An arginine on a helix of the plasmid stabilization system protein ParE, from Parapedobacter, sets the tone for the site this antibody Fv faces. It sits in a run of lysines and arginines that also includes a phenylalanine, and nearby loops add a tyrosine and still more positive charge.

The target sequence: MSLEIHYTPKAKKSLQFLHAFITEKFGKRPADKFIREAEKTILLLKEQPYLFKKSELGEHIRLGLISRYTSFLYEVTNTRIILHFFWDNRQEPFYD

The starting Fv: VH: EVQLVESGGGLVQPKGSLKLSCAASGFTFSDFPMNWVRQAPGKGLEWVARILPKFENYVTYYADSVKDRFTISRDDSQSMLYLQMNNLKTEDTAMYYCVRDYDDYWGQGTSVTVSS VL: DIQMTQSPASLSASVGETVTITCRASGNIDLDLAWFQQKQGKSPQLLVYNADSLADGVPSRFSGSGSGTQYSLKINSLQPEDFGSYYCQHDDPERWTFGGGTKLEIK

Predicted structure:
Amino acid sequence: MSLEIHYTPKAKKSLQFLHAFITEKFGKRPADKFIREAEKTILLLKEQPYLFKKSELGEHIRLGLISRYTSFLYEVTNTRIILHFFWDNRQEPFYD
Amino acid sequence: EVQLVESGGGLVQPKGSLKLSCAASGFTFSDFPMNWVRQAPGKGLEWVARILPKFENYVTYYADSVKDRFTISRDDSQSMLYLQMNNLKTEDTAMYYCVRDYDDYWGQGTSVTVSS
Amino acid sequence: DIQMTQSPASLSASVGETVTITCRASGNIDLDLAWFQQKQGKSPQLLVYNADSLADGVPSRFSGSGSGTQYSLKINSLQPEDFGSYYCQHDDPERWTFGGGTKLEIK
Repeated sequence: MSLEIHYTPKAKKSLQFLHAFITEKFGKRPADKFIREAEKTILLLKEQPYLFKKSELGEHIRLGLISRYTSFLYEVTNTRIILHFFWDNRQEPFYD
Repeated sequence: EVQLVESGGGLVQPKGSLKLSCAASGFTFSDFPMNWVRQAPGKGLEWVARILPKFENYVTYYADSVKDRFTISRDDSQSMLYLQMNNLKTEDTAMYYCVRDYDDYWGQGTSVTVSS
Repeated sequence: DIQMTQSPASLSASVGETVTITCRASGNIDLDLAWFQQKQGKSPQLLVYNADSLADGVPSRFSGSGSGTQYSLKINSLQPEDFGSYYCQHDDPERWTFGGGTKLEIK
């Protein structure tokens, strides 16, 4: 039985923000490729929920990789894969 | 506007050396992987080499046909890409293009002829 | 390494015709495919990326399709400016591989 994919509001917002960030900095082609790779990776998680290693950020939190630059946090429950947050390592820290 | 301007091509004898340059402007050069692509007269496109940005530790990749003879490098402070070509062969005769990663921007090319 | 086999190598067609150029990869490239146009004496220009996404400014008469190992570029209602050479490209993180090219000539 495949687990259901669930996006938290923060996961949805962070995806939108990353697409805009990558578009502005690198162009539309890499931004669209990021979305395609993210969708592909999430689909793979339905078949292999434990593909990525556990994170130190919480007991059931795992660190997933989309690419060399982009990562996400997710969790696996008995019925769901919960996507929590996406980020790109090329983002500068925001202060203020 | 993004511009890539290649230079340094010319006529060179077999087993000789040549260094190509590409001057970049209109974008943050240090953020982008950069490539060389070549095209022999009347032939198709052949990828030659790639160099990743500083964030990726300047990792380089080469086509098998040029490995150990060519060296790609960059100077981010001057927004310059380089291709050092050693032990040149007649089959290296081509137009050489500087190409920003994601393939949106190509230079006009610089011509290299390897002939006795 | 992935090899790209492009066909046909040359093609003659008249203005107003519809043509299709194909590209086959030696293994699954999962939509990591681009199409380029090169007019004589000019640098290549990106037409299609991610197999089916049109680059900015490319006329809608161009379309890309395919999946897995089989990909196509279709040009509807050819215009005089469409004649030239076309290349497919596998866009791999480490290296690029180009198809052998297709020369599209006016009949």

All structures here are modeled, so every effect on binding is a prediction rather than a measurement. Antibody residues carry HC or LC for the heavy or light chain, and numbering runs sequentially along each chain.

That arginine is target R29, which starts out against LC L46 and LC Y49 and forms a salt bridge with LC D91. Along the helix, HC D31, LC D30 and LC D32 pair with other basic residues, while HC F32 and HC Y102 cover target F26. HC F55 and HC E56 meet the loops around target Y69.

## Mutant 1: HC L52->W

HC L52->W, in CDR-H2, is predicted to be advantageous and becomes the reference, the best design so far. The leucine makes no consistent contact, whereas the larger tryptophan just reaches target Y69.

An aromatic ring may fill the space beside that tyrosine better, but the contacts do not fully explain the gain. Elsewhere, HC E56 loses its salt bridge to target R68, and target R29 loses its packing with LC L46 and its salt bridge with LC D91.

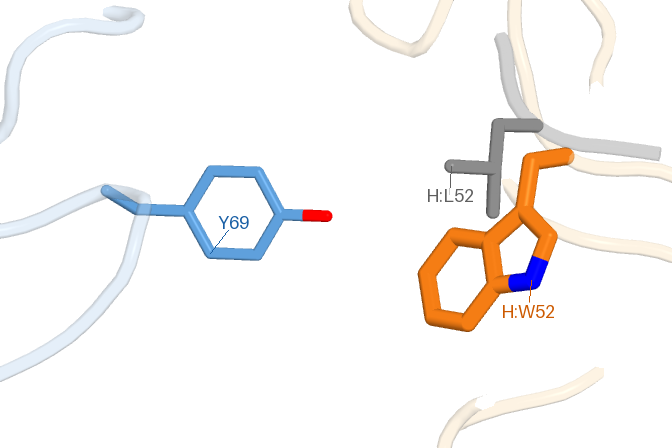
HC L52->W beside target Y69, with the old side chain gray, the new one orange and the target blue. In every panel, a dashed line is a polar contact in that particular model; the text follows the consensus of the predictions, so the two can differ.

## Mutant 2: LC D56->W

Another tryptophan, LC D56->W in CDR-L2, is predicted to be damaging, so the reference stands. The aspartate forms a salt bridge with target K28, while the tryptophan finds no steady partner. Giving up that charge pair is the likely cost, even though LC D91 pairs with target R29 again.

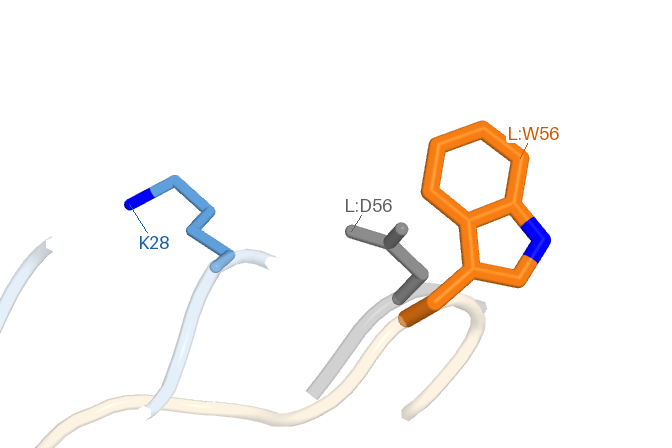
LC D56->W with target K28.

## Mutant 3: HC Y102->W and LC N50->D

Together, HC Y102->W and LC N50->D are predicted to be tolerated, with no clear change, and neither is kept. In CDR-H3, the tryptophan preserves the tyrosine's packing against target F26 and P30 and extends to Y69. In CDR-L2, the aspartate turns a glancing approach to the helix into a salt bridge with target R36. LC D91 also regains its bridge to target R29, yet these extra contacts bring no evident benefit.

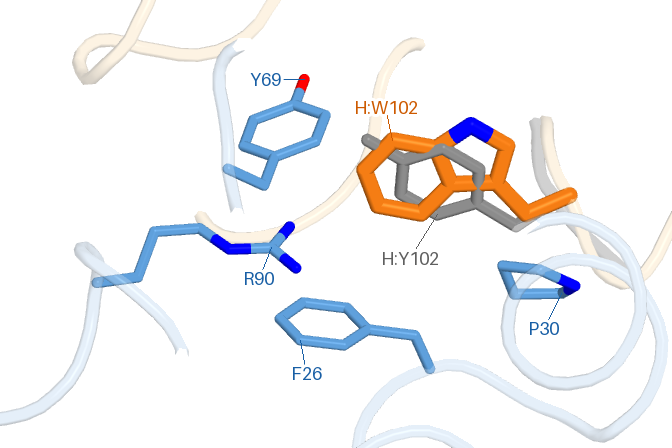
HC Y102->W among target F26, P30, Y69 and R90.

## Mutant 4: HC E56->D and LC Y49->H

The pairing of HC E56->D with LC Y49->H is predicted to be advantageous, and both mutations enter the reference. The shorter acid in CDR-H2 restores the salt bridge to target R68 while still packing against and hydrogen bonding to Y69.

In the framework, the histidine gives up the tyrosine's hydrogen bond to target D32 but lies against K28 as well as R29 and D32. Next door, LC N50 gains hydrogen bonds to target R36 and the R29 backbone, and farther off, HC D31 settles against target K25. A closer fit may explain the gain, though neither mutation can claim it alone.

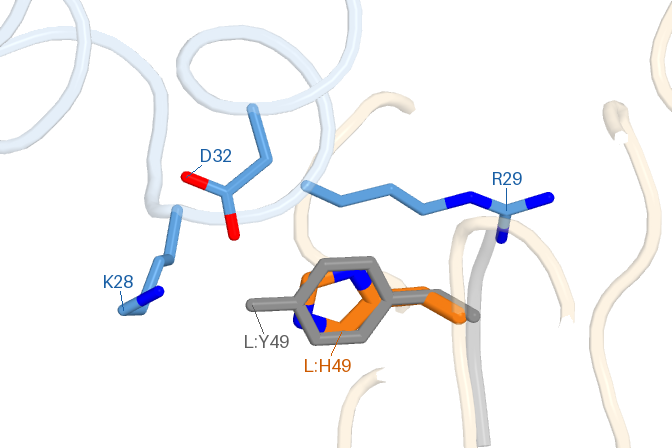
LC Y49->H against target K28, R29 and D32.

## Mutant 5: HC N57->S

HC N57->S is predicted to be tolerated and essentially neutral, and the reference keeps its asparagine. Neither small polar side chain holds a contact with the target from this CDR-H2 position, which probably explains the indifference.

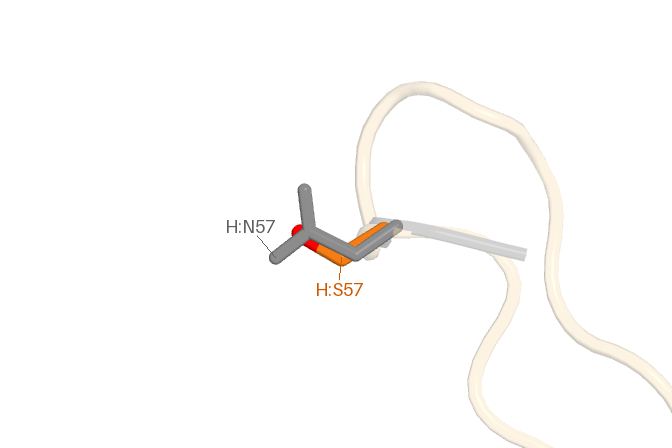
HC N57->S, with no target residue near enough to show.

## Mutant 6: HC D103->K and LC H49->Y

Combining HC D103->K with the reversion LC H49->Y is predicted to be severely damaging, and both are dropped. The CDR-H3 aspartate grazes target F26 and G27, while the lysine has no lasting contact. The returning tyrosine recovers its hydrogen bond to target D32 but leaves K28.

HC D31 gains packing against target F26, but target R29 loses its hydrogen bonds with LC N50 and LC Q89. That loss could hurt, as could extra positive charge near a basic helix.

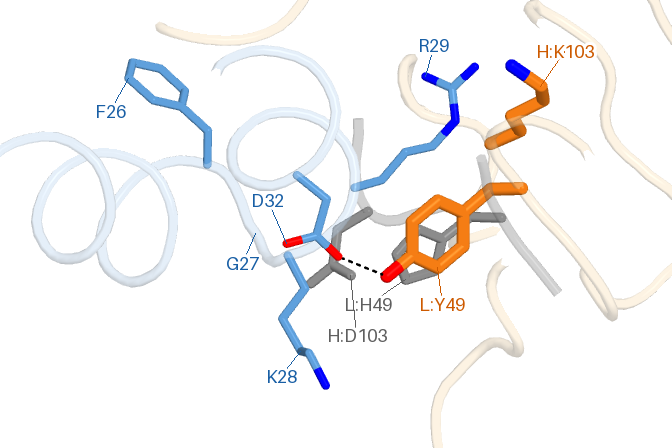
LC H49->Y and HC D103->K around target F26, G27, K28, R29 and D32.

## Mutant 7: HC W52->Q and HC Y102->V

HC W52->Q with HC Y102->V is predicted to be damaging, leaving the reference unchanged. The glutamine still brushes target R68 but, unlike the tryptophan, misses Y69. The valine stays against target F26 and P30, and LC D91 gains packing and a salt bridge with target R29. Both mutations replace a broad ring with something smaller, so reduced coverage of the target is a plausible cause.

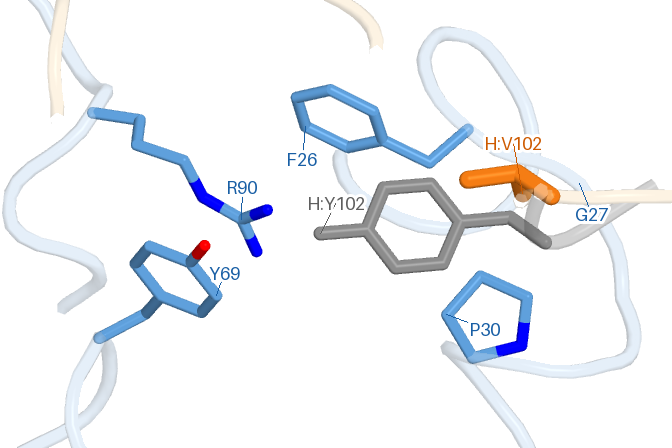
HC Y102->V near target F26, G27, P30, Y69 and R90.

## Mutant 8: HC D31->Y and HC D56->H

The mutant carrying HC D31->Y and HC D56->H is predicted to be strongly damaging and is discarded. In the reference, HC D31 in CDR-H1 pairs with target K25, while HC D56 pairs with target R68 and hydrogen bonds to Y69. The mutant cannot be placed reliably on the target, so its contacts are unknown. Neither replacement is acidic, which suggests that lost charge pairing is to blame.

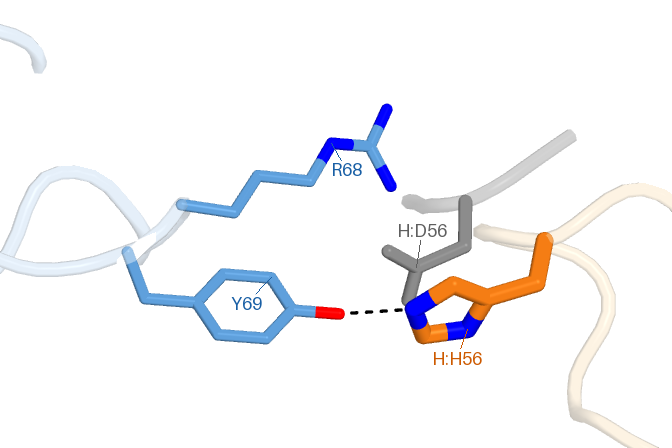
HC D56->H shown with target R68 and Y69.

## Mutant 9: HC D31->R and LC N50->A

HC D31->R plus LC N50->A is predicted to be highly damaging, and neither carries forward. The arginine lies against target K25 and F26 and hydrogen bonds to the K25 backbone, but it replaces a salt bridge with neighboring positive charges.

The alanine only skims target R36, losing the asparagine's packing against K33 and its hydrogen bonds to R36 and the R29 backbone. Repulsion and missing polar contacts may both contribute.

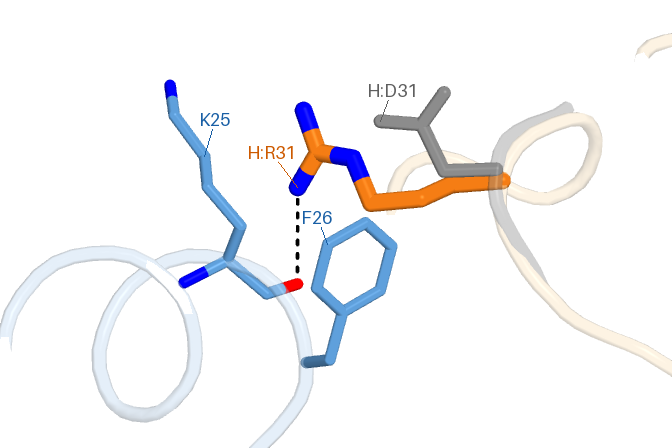
HC D31->R next to target K25 and F26.

## Mutant 10: HC F55->Y

Adding a hydroxyl through HC F55->Y is predicted to be tolerated, making little difference, so the phenylalanine stays. It rests on target Y69, N89 and R90, and the tyrosine keeps all but N89. The shared ring seems to be what this CDR-H2 position contributes against the loops.

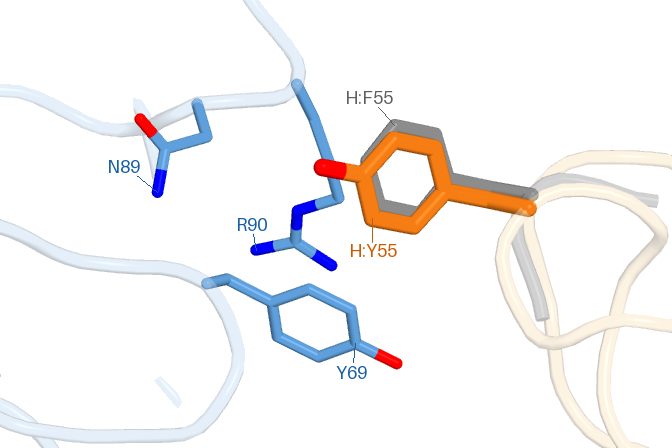
HC F55->Y with target Y69, N89 and R90.

## Mutant 11: LC D32->V and LC H49->K

LC D32->V and LC H49->K are predicted to be severely damaging as a pair, and the reference holds. The CDR-L1 aspartate forms salt bridges with target K33 and R36, and the histidine sits against target K28, R29 and D32.

No trustworthy arrangement of the mutant complex emerges, so any explanation rests on chemistry. Valine cannot pair with a charge, and lysine adds positive charge opposite an already basic stretch.

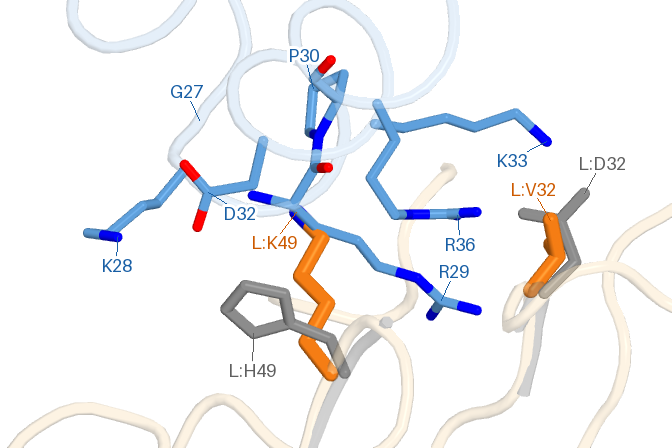
LC H49->K and LC D32->V laid onto the earlier design's pose, near target K28, R29, D32, K33 and R36.

## Mutant 12: HC D103->A and LC P93->E

HC D103->A together with LC P93->E is predicted to be advantageous, giving a new reference. In CDR-L3, the proline has no stable contact, whereas the glutamate reaches target R68 to form a salt bridge. In CDR-H3, the alanine trades the aspartate's faint touch on target F26 and G27 for an equally faint one on R29.

Around them, HC Y102 gains packing and a backbone hydrogen bond with target R29, and HC D31 meets target F26, although HC D104 loses its salt bridge to R29. The benefit could come from the new charge pair, a resettled CDR-H3, or both.

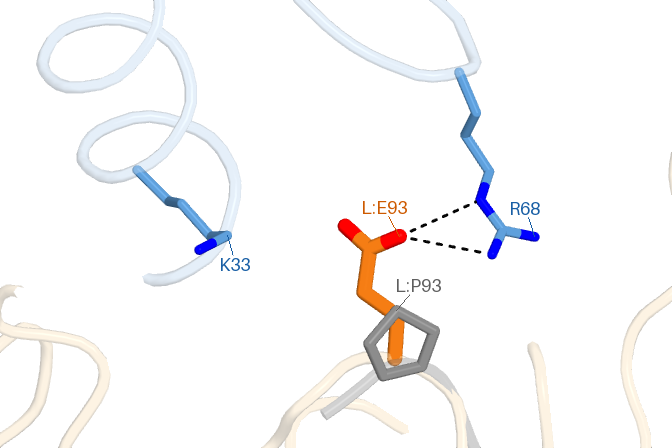
LC P93->E with target K33 and R68.

## Mutant 13: HC F32->L and HC A103->D

HC F32->L, joined by the reversion HC A103->D, is predicted to be damaging and is not kept. Like the phenylalanine, the CDR-H1 leucine contacts target F26, while the aspartate loses the alanine's light touch on target R29.

LC E93 gains a salt bridge to target K33, but HC D31 slips off target F26 and HC Y102 loses its backbone hydrogen bond with R29. Those lost contacts arrived with the previous mutant, hinting that the alanine supports them, though the missing aromatic ring may also matter.

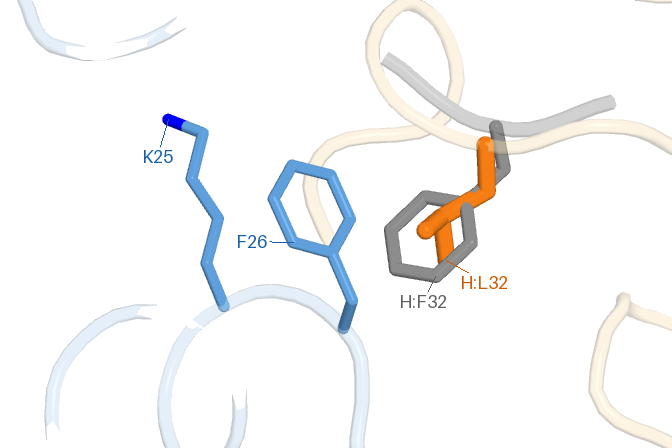
HC F32->L beside target K25 and F26.

## Mutant 14: HC F32->L and LC D91->Y

With LC D91->Y as its partner, HC F32->L is predicted to be strongly damaging, and the reference stays. The leucine again meets target F26, and in CDR-L3 both aspartate and tyrosine only graze target R29. The contact changes lie elsewhere: HC Y102 comes off target F26, and LC H49 leaves target K28 while gaining a hydrogen bond to target D32.

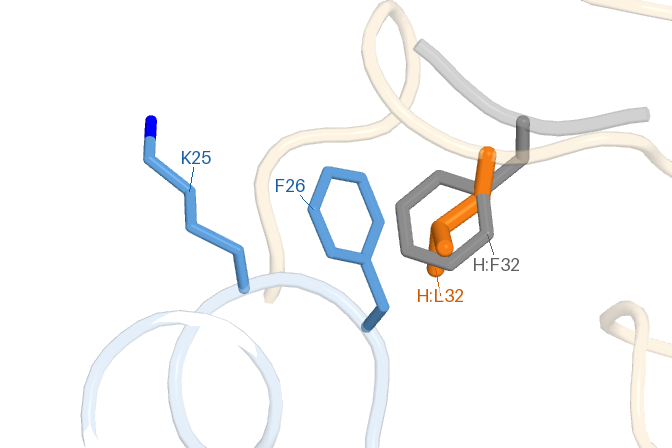
HC F32->L in this mutant, with target K25 and F26.

## Mutant 15: LC D91->Y

On its own, LC D91->Y is predicted to be strongly damaging and is rejected, so it needs no help from the leucine to do harm. Its contact with target R29 remains marginal, but HC Y102 again loses its packing against target F26. The bulky ring may disturb the neighboring heavy-chain loop, and removing an acid near R29 could add to the cost.

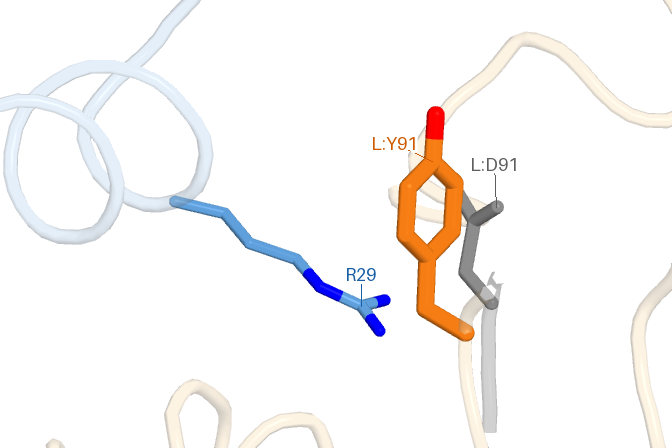
LC D91->Y near target R29.

## What this target wants

The best design overall is mutant 12: VH: EVQLVESGGGLVQPKGSLKLSCAASGFTFSDFPMNWVRQAPGKGLEWVARIWPKFDNYVTYYADSVKDRFTISRDDSQSMLYLQMNNLKTEDTAMYYCVRDYADYWGQGTSVTVSS VL: DIQMTQSPASLSASVGETVTITCRASGNIDLDLAWFQQKQGKSPQLLVHNADSLADGVPSRFSGSGSGTQYSLKINSLQPEDFGSYYCQHDDEERWTFGGGTKLEIK

It carries HC L52->W, HC E56->D, HC D103->A, LC Y49->H and LC P93->E. It is predicted to be far better than the starting Fv, with moderate confidence in the modeled interface.

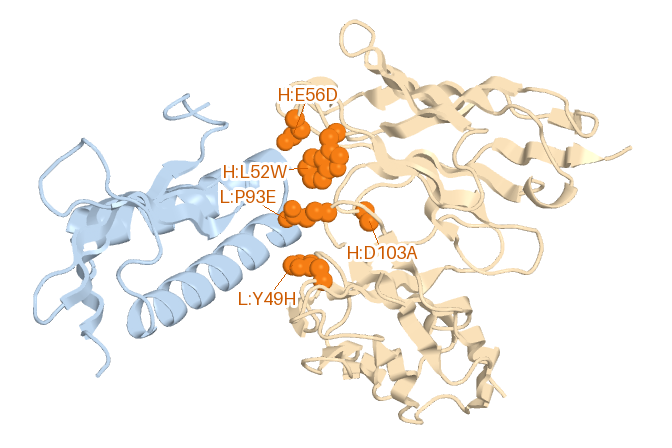
The final complex, with the target pale blue, the Fv pale orange and side chains that differ from the start as orange spheres.

The predictions favor acids facing the target's basic residues: HC D31 at K25, HC D56 and LC E93 at R68, LC D32 at K33 and R36, and the untested LC D30 at K40. They also favor keeping LC D56 near target K28. An added salt bridge is no guarantee, however, as the mutant containing LC N50->D shows.

Between the charges, the models favor aromatic rings, with HC F32 and HC Y102 over target F26, and HC W52 and phenylalanine or tyrosine at HC 55 against target Y69. Around target R29 they favor the compact polar side chains of LC H49, LC N50 and LC Q89, alongside a small HC A103. LC Q89 is never varied, and many of these preferences rest on paired mutations.

The predictions argue against adding positive charge opposite the helix, removing paired acids or shrinking the aromatic rings. They also warn against a bulky tyrosine at LC 91, a position that hardly contacts the target yet appears to influence how the heavy chain sits on it.